Engineer: The target is a bacterial YdhG-like domain-containing protein.

Target sequence: MVQSKAKTIPSYLKEITPQNKKLIQEVREVILKNIDPLFEENMNWGMISYEIPLKIYPDTYNKKPLMYMALAAQKNNISLYLMCTYQNEKLNDQLLKGFDNIDKKPNMGKSCIRFKQTEDIPLKVIGKIIKKITLKKFIKNFEEAISSKIRNCD

Starting minibinder: MLSLEELAAKVKKIQEKRFKSFEKRGFSFEEIKDVVEEVREENGYESDDVDIAIAFQFLMFLSAEELKKLKKMDREELKEFFKDVLNIR

Modelled complex:
């Protein structure tokens, strides 16, 4: 798998196929319409990434920004990286129900959805899920994980 | 609603605690990197730092209970976990 070296979204969109550009822009439109405006859209690591803004979150660990979601054109599919549904069983069930409602089998890993056409994914449901996960809720998940669950010897 | 500066300070503090928790439990950037590189090689990938970044960021969002389960995995289970995380077929 070869990762893009593009540093801007316009450069990235120019370098991918017209077919993939159309698919990417369709999904990107849904993301931008629904995402908490506190997240920032950037071009990082060969992907369109949705991150805590660099001015708020300096690159302090492993030199990488904290990513919430990402969108990439790969050789034979588009990948949407969407970590929030793994963290939330109710949202994951909503996503799976969305696939059932359009009569499509999910092609998913724990952090990503793979697709070749936007008709193969429940875009409206994905938009609703994206809207539910605010930056504040994103941080709450960290706080809960740190404060209640670190036990060594059990 | 927190100001942008307050939010950034909070996120940074959380991350620092999370890194200490990883190191304390035996998770390290080198361990994650090693597993991801092995999965990549076994599946014929020419990947860059993206796969490692995705794997590491995914772990940052797991609960302590989920990290505890992950630490009980043997090497092959851990590779299958990251193969699924990274969308490697």
């Amino acid at each position: 798998m070869v990762q893009s070296k593009a540093k801007t979204i316009p450069s990235y969109l120019k370098e991918i196929t017209p077919q993939n550009k159309k698919l990417i822009q369709e999904v990107r439109e849904v993301i931008l319409k629904n995402i908490d405006p506190l997240f920032e859209e950037n071009m990082n690591w060969g992907m369109i990434s949705y991150e805590i803004p660099l001015k708020i979150y300096p690159d302090t660990y492993n030199k990488k920004p904290l990513m919430y979601m990402a969108l990439a054109a790969q050789k034979n599919n588009i990948s949407l990286y969407l970590m929030c549904t793994y963290q939330n069983e109710k949202l994951n069930d909503q996503l799976l129900k969305g696939f059932d409602n359009i009569d499509k089998k999910p092609n998913m890993g724990k952090s990503c959805i793979r697709f070749k056409q936007t008709e193969d994914i429940p875009l409206k449901v994905i938009g609703k899920i994206i809207k539910k996960i605010t930056l504040k809720k994103f941080i709450k998940n960290f706080e809960e994980a740190i404060s209640s669950k670190i036990r060594n010897c059990d | 609603m927190l100001s942008l500066e307050e939010l950034a300070a909070k996120v940074k503090k959380i991350q620092e605690k999370r890194f200490k928790s990883f190191e304390k439990r035996g998770f390290s950037f080198e361990e994650i990197k090693d597993v991801v590189e092995e999965v990549r090689e076994e599946n014929g990938y020419e990947s860059d730092d993206v796969d490692i970044a995705i794997a590491f960021q995914f772990l940052m969002f797991l609960s302590a209970e989920e990290l505890k389960k992950l630490k009980k995995m043997d090497r092959e289970e851990l590779k299958e976990f990251f193969k699924d995380v990274l969308n490697i077929r």

Analyst: All structures and binding effects here are computed estimates that experiments would have to confirm.

Engineer: The first candidate puts valine in place of binder Lys17, aspartate for Glu65 and tyrosine for Leu86. The originals touch target Ile146, Lys149 and, faintly, Ser111, respectively. How is it predicted to rank against the start?

Analyst: Below it. No reliable binding arrangement emerges, so no single change can be blamed.

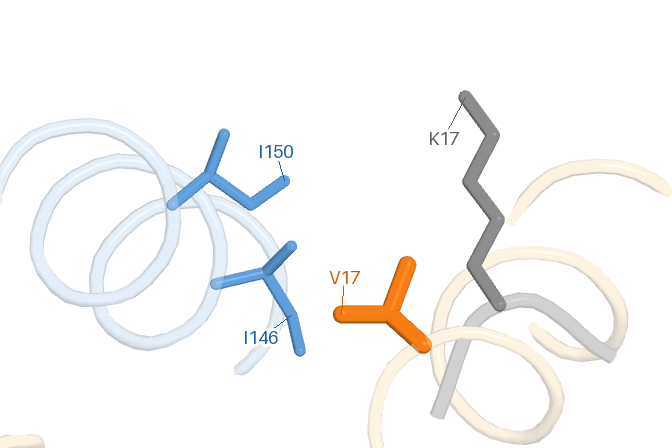
Valine (orange) replaces binder Lys17 (gray), with target Ile146 and Ile150 in blue. In every panel, a dashed line is a polar contact in that particular model; some don't hold up in repeat predictions, and the text doesn't count them.

Engineer: Suppose we swap in tyrosine for Leu62, which grazes target Tyr86 and Ala145, and glutamine for Asn87, which contacts target Cys112 and Arg114. A predicted upgrade?

Analyst: No, a downgrade, with uncertain placement. Both replacements are larger, so crowding is possible.

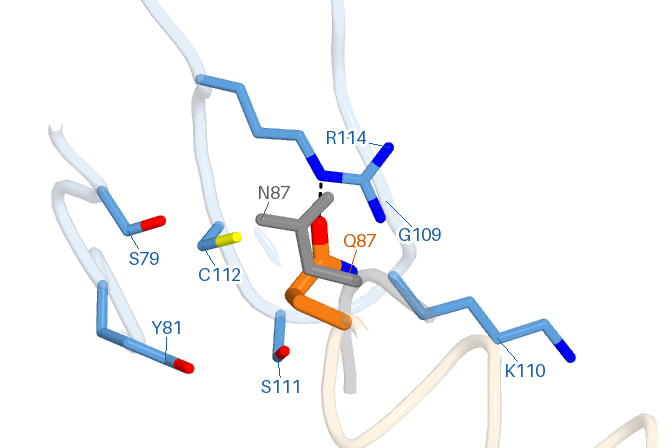
Glutamine replaces binder Asn87, shown with target Cys112 and Arg114.

Engineer: Take aspartate at Asn87 instead, plus leucine in place of Ile14, which lies against target Phe142, Glu143 and Ile146. Is that expected to be beneficial?

Analyst: No, inconsequential. Leucine keeps those neighbors, and aspartate forms a salt bridge with target Arg114. But the binder shifts, losing contact between its Phe61 and target Met83, and the backbone hydrogen bond from its Asp84 to target Lys110. Those losses may offset the bridge.

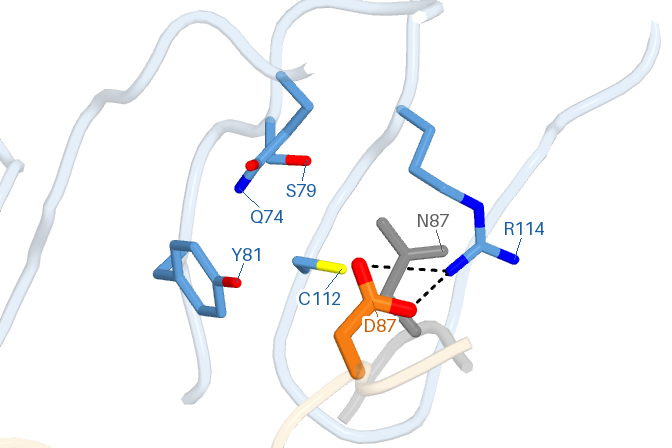
Aspartate replaces binder Asn87, shown with target Tyr81, Cys112 and Arg114.

Engineer: Where do predictions rank aspartate for Glu65, beside target Lys149, with arginine for Lys68, which has no stable partner?

Analyst: Level with the current lead, still the starting design. Neither new residue holds a steady contact, suggesting that touching target Lys149 matters little.

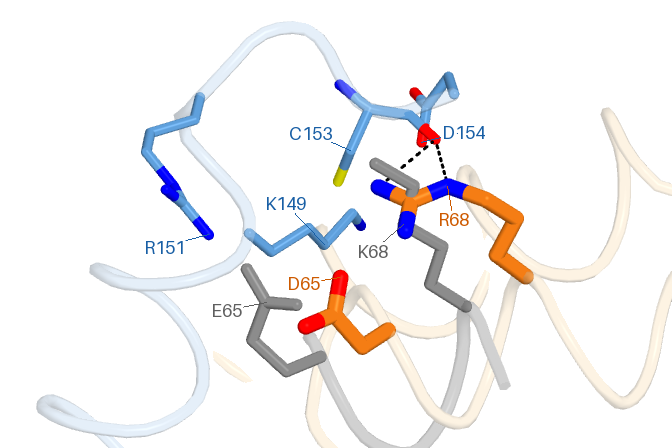
Arginine replaces binder Lys68 and aspartate replaces Glu65, shown with target Lys149 and Arg151.

Engineer: Suppose methionine replaces Leu4, isoleucine Phe19 and phenylalanine Glu65. The originals meet target Ile56, Tyr61 and Lys149, respectively. An upgrade in the model?

Analyst: More of a wash. Methionine keeps target Ile56 and adds Leu135, isoleucine keeps target Tyr61, and phenylalanine finds no lasting partner. Gains and losses elsewhere may cancel.

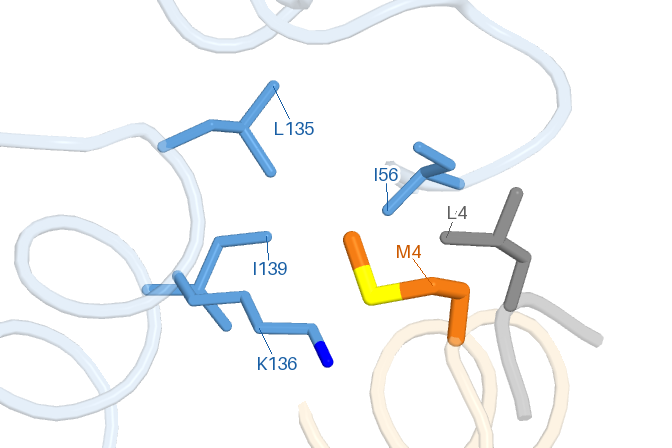
Methionine replaces binder Leu4 near target Ile56 and Leu135, with the old binder overlaid on the new pose.

Engineer: Binder Phe61 nestles among target Leu66, Met83, Gln87, Phe138 and Phe142. Is methionine there predicted to help, alongside lysine for Arg18, which brushes target Ala145 and Ile146, and serine for Glu46, which skims target Met1 and Val2?

Analyst: No, the set is inconsequential. Methionine retains target Met83, Phe142 and a backbone hydrogen bond to Gln87. Lysine rests on target Ile146, and serine hydrogen-bonds to the target's Met1 backbone, perhaps compensating for methionine's reduced coverage.

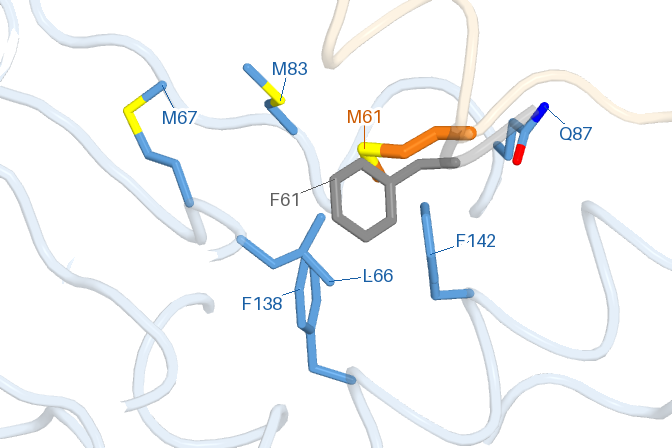
Methionine replaces binder Phe61, shown with target Leu66, Met83, Phe138 and Phe142.

Engineer: How about alanine for Glu46, tryptophan for Leu86 and tyrosine for Asn87? The first two only graze the target, while Asn87's backbone hydrogen-bonds to target Arg114. What is the computed ranking?

Analyst: Below the current lead, with no dependable docking. Two adjacent large rings may be hard to accommodate.

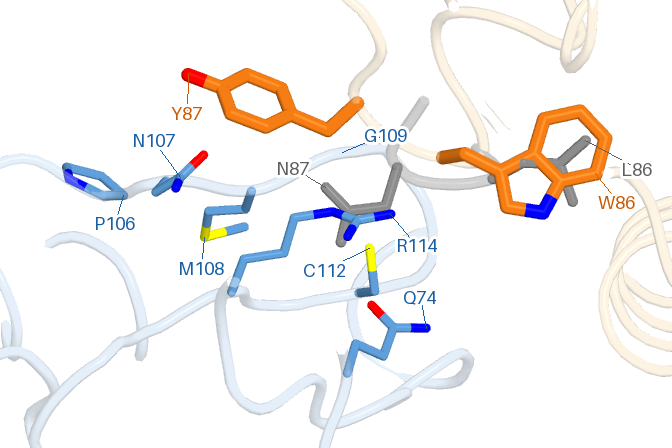
Tryptophan and tyrosine replace binder Leu86 and Asn87, shown with target Asn107, Cys112 and Arg114.

Engineer: Suppose we put tyrosine in place of Ala8, next to target Ile56, tryptophan for Asp49, which lacks a steady partner, and lysine for Phe81, against target Lys110. Would we expect an upgrade?

Analyst: No, a downgrade, and the placement is unresolved. The new lysine could repel target Lys110, or either ring could be too bulky.

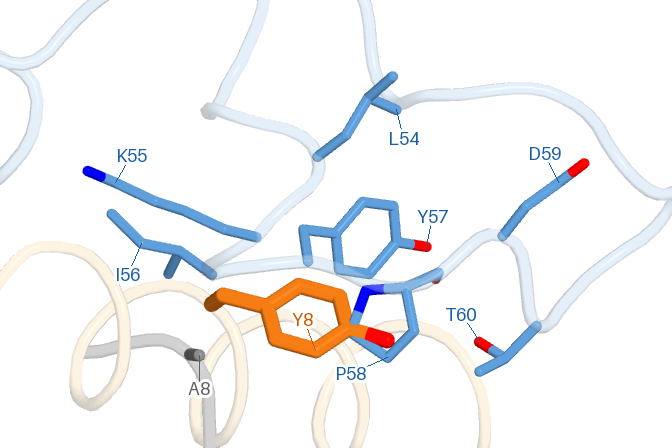
Tyrosine replaces binder Ala8 near target Ile56 and Tyr57, with the variant overlaid on the earlier pose.

Engineer: Binder Gln57 touches target Leu66, Met67 and Met83 and hydrogen-bonds to Met67's backbone. Is leucine there, with isoleucine for Phe61 in the neighboring hydrophobic patch, beneficial in the model?

Analyst: No, it makes little difference. Leucine keeps the packing without the hydrogen bond, while isoleucine meets target Tyr86, Gln87 and Phe142. Nonpolar contact apparently suffices in this combination.

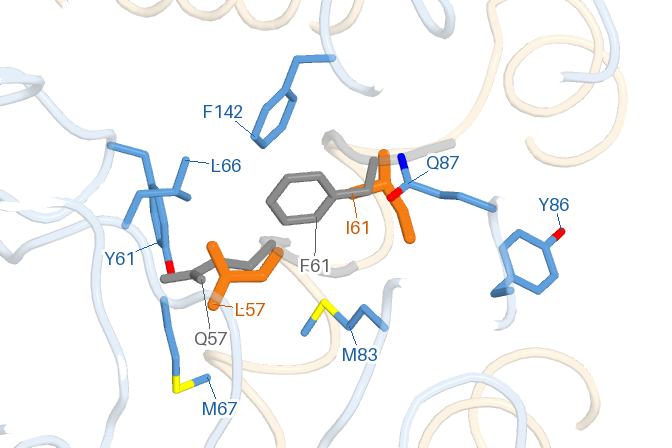
Leucine and isoleucine replace binder Gln57 and Phe61, shown with target Leu66, Met67, Met83 and Phe142.

Engineer: What rank is predicted for isoleucine in place of Glu66 and glutamine in place of Leu86? The originals lightly touch target Tyr86 and Ser111, respectively.

Analyst: Below the current lead, without a trustworthy pose. Such faint contacts don't explain the drop.

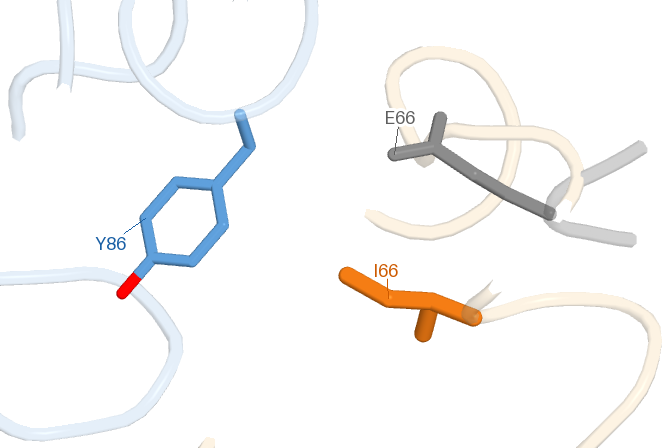
Isoleucine replaces binder Glu66, shown with target Tyr86.

Engineer: Suppose we use aspartate for Arg18, near target Ile146, tyrosine for Phe61, in the hydrophobic patch, and glutamate for Val85, which touches target Lys110 and hydrogen-bonds through its backbone to Ser111. A computed upgrade?

Analyst: No, a downgrade, with no clear binding mode. All three add polarity where the binder meets the target, which might be costly to bury, but their effects can't be separated.

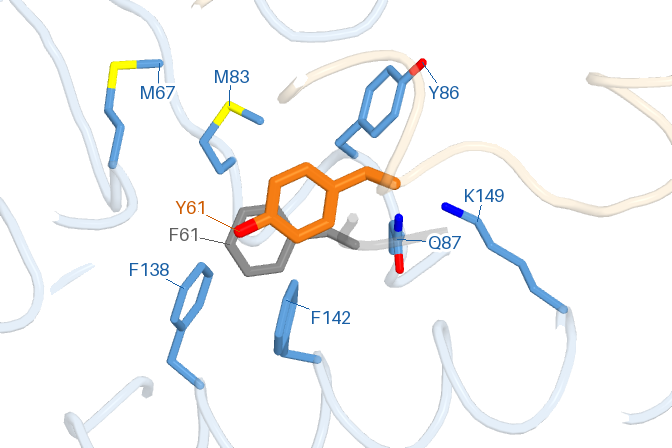
Tyrosine replaces binder Phe61, shown with target Met83, Phe138 and Phe142.

Engineer: Can we expect a benefit from threonine for Ile14, against target Phe142, Glu143 and Ile146, with lysine for Leu86, just reaching target Ser111?

Analyst: No, the pair is detrimental and leaves the docking doubtful. Threonine offers less nonpolar surface. Also, every candidate replacing binder Leu86 has fallen, always alongside other changes, so that leucine may support the binder's own fold.

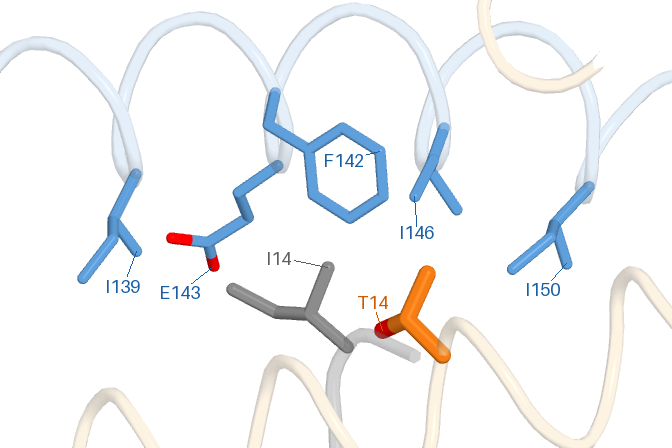
Threonine replaces binder Ile14, shown with target Phe142, Glu143 and Ile146.

Engineer: Next come isoleucine for Ser63, which grazes target Ala145, and serine for Asp84, which has a salt bridge and backbone hydrogen bond to target Lys110. Where does the model place that?

Analyst: Below the current lead, with no settled pose. Serine cannot form that salt bridge, a plausible cost, though isoleucine may contribute.

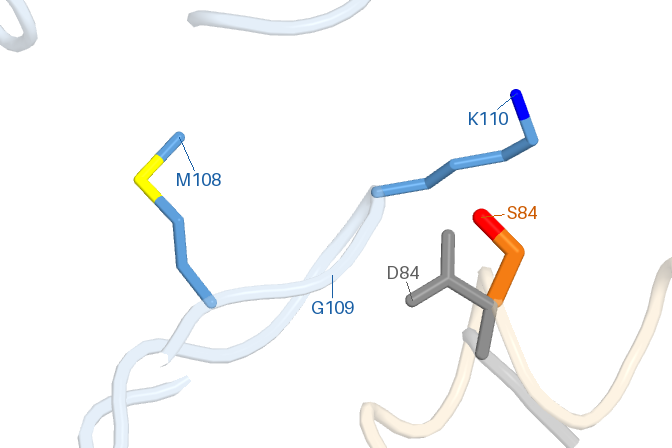
Serine replaces binder Asp84, shown with target Gly109 and Lys110.

Engineer: Suppose valine replaces Ala8, beside target Ile56, and glutamine replaces Phe61, in the patch around target Leu66 and Phe142. A predicted upgrade?

Analyst: Yes, an upgrade, and both changes enter the current lead. Valine reaches target Ile56, Tyr57 and Ile139, plausibly filling space that alanine leaves empty. Glutamine loses the target's Met83, Phe138 and Phe142 but keeps Leu66 and hydrogen-bonds to Met67's backbone. Neither change earns the credit alone.

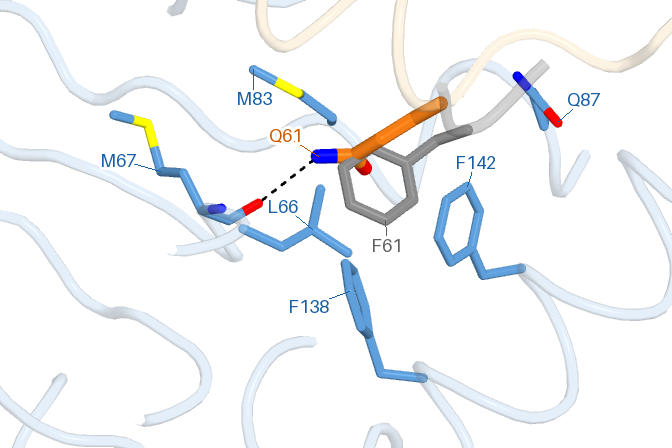
Glutamine replaces binder Phe61, shown with target Leu66, Met67 and Phe142.

Engineer: In this lead, Ile14 touches target Ile146 and Ser147, and Gln57 hydrogen-bonds to the backbone of target Pro65 and Met67. Is tyrosine at 14 with leucine at 57 expected to be beneficial?

Analyst: No, it is strongly detrimental, and no convincing complex forms. Leucine at 57 is tolerated in the earlier pairing, so tyrosine's bulk is a suspect, although those hydrogen bonds may matter more in this lead.

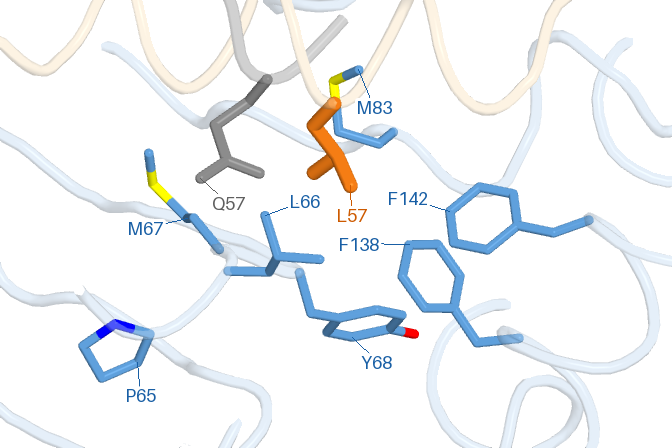
Leucine replaces binder Gln57, shown with target Pro65, Leu66 and Met67.

Engineer: Consider glutamine for Lys12, which brushes target Tyr57 and Pro58, leucine for Ile14, against target Ile146 and Ser147, and phenylalanine back in place of Gln61, which contacts target Leu66, Met67 and Gln87. How does predicted binding compare?

Analyst: Far above the current lead, so all three carry forward. Binder Gln12 lies against target Tyr57 and Asp59, and both it and binder Gln15 hydrogen-bond to Asp59's backbone. Gln15 also bonds to target Tyr57. Leu14 keeps target Ile146, while Phe61 covers target Leu66, Phe142 and Ile146. Polar anchoring and restored aromatic packing probably cooperate, though no change is isolated.

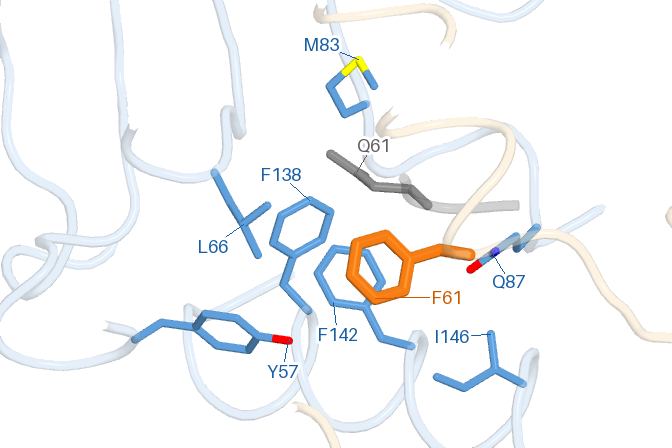
Phenylalanine replaces binder Gln61, shown with target Leu66, Phe142 and Ile146.

Engineer: Suppose we add serine for Asp48, loosely near target Gln3 and Trp45, aspartate for Ala53, against target Trp45, and serine for Asp74, which has no stable partner. An upgrade in the predictions?

Analyst: No, a downgrade, so the lead stays. Ser48 only grazes target Gln3, and Ser74 remains unpartnered. Asp53 keeps target Trp45 and gains a salt bridge to Lys64 and a hydrogen bond to Asn62. However, binder Gln15 loses its hydrogen bonds to target Tyr57 and Asp59, and binder Gln57 leaves target Met83. Those losses may outweigh the gains.

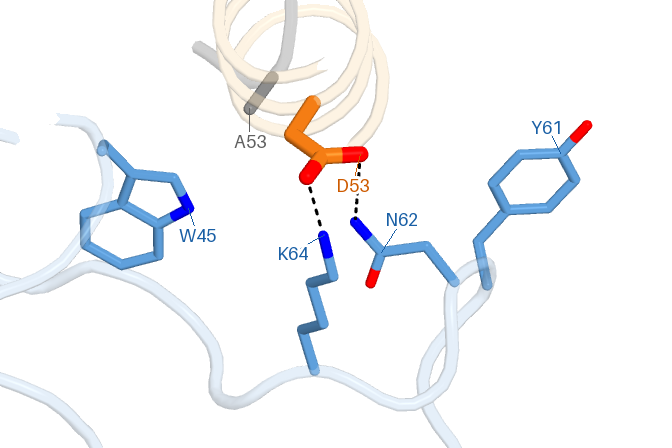
Aspartate replaces binder Ala53, shown with target Trp45, Asn62 and Lys64.

Engineer: Which design comes out best overall?

Analyst: The one with valine in place of Ala8, glutamine in place of Lys12 and leucine in place of Ile14, with Phe61 restored. It is predicted to bind far better than the start, with a confidently modelled interface.

Final sequence: MLSLEELVAKVQKLQEKRFKSFEKRGFSFEEIKDVVEEVREENGYESDDVDIAIAFQFLMFLSAEELKKLKKMDREELKEFFKDVLNIR

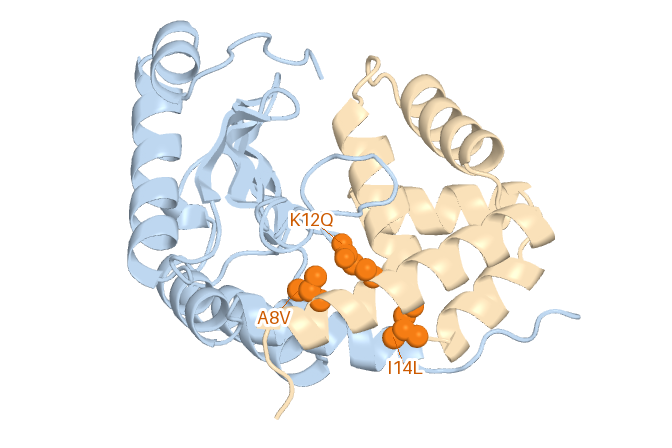
The final complex shows the target in pale blue, the binder in pale orange and side chains differing from the start as orange spheres.

Engineer: What does this target want from a binder?

Analyst: On the binder's first helix, the predictions favor modest hydrophobic side chains: Val8 and Val11 against the target's Ile56, Tyr57 and Ile139 region, and Leu14 against target Ile146. Glutamines at 12 and 15 supply hydrogen bonds around target Tyr57 and Asp59.

In the center, they favor nonpolar Val50 and Ile54 over the target's Trp45, Met47 and Met83 area, Gln57 reaching the target's Met67 backbone, and Phe61 against target Leu66 and Phe142, though position 61 tolerates several alternatives. Near the binder's end, they favor acidic Asp84 opposite target Lys110, along with Val85, Leu86 and a compact polar residue at 87, whose backbones bond to target Ser111 and Arg114.

They caution against tyrosine at 8, 14 or 61, threonine at 14, replacing Leu86 and enlarging Asn87, although all that evidence comes from combined changes. They also suggest avoiding a new salt bridge that comes at the expense of existing hydrogen bonds.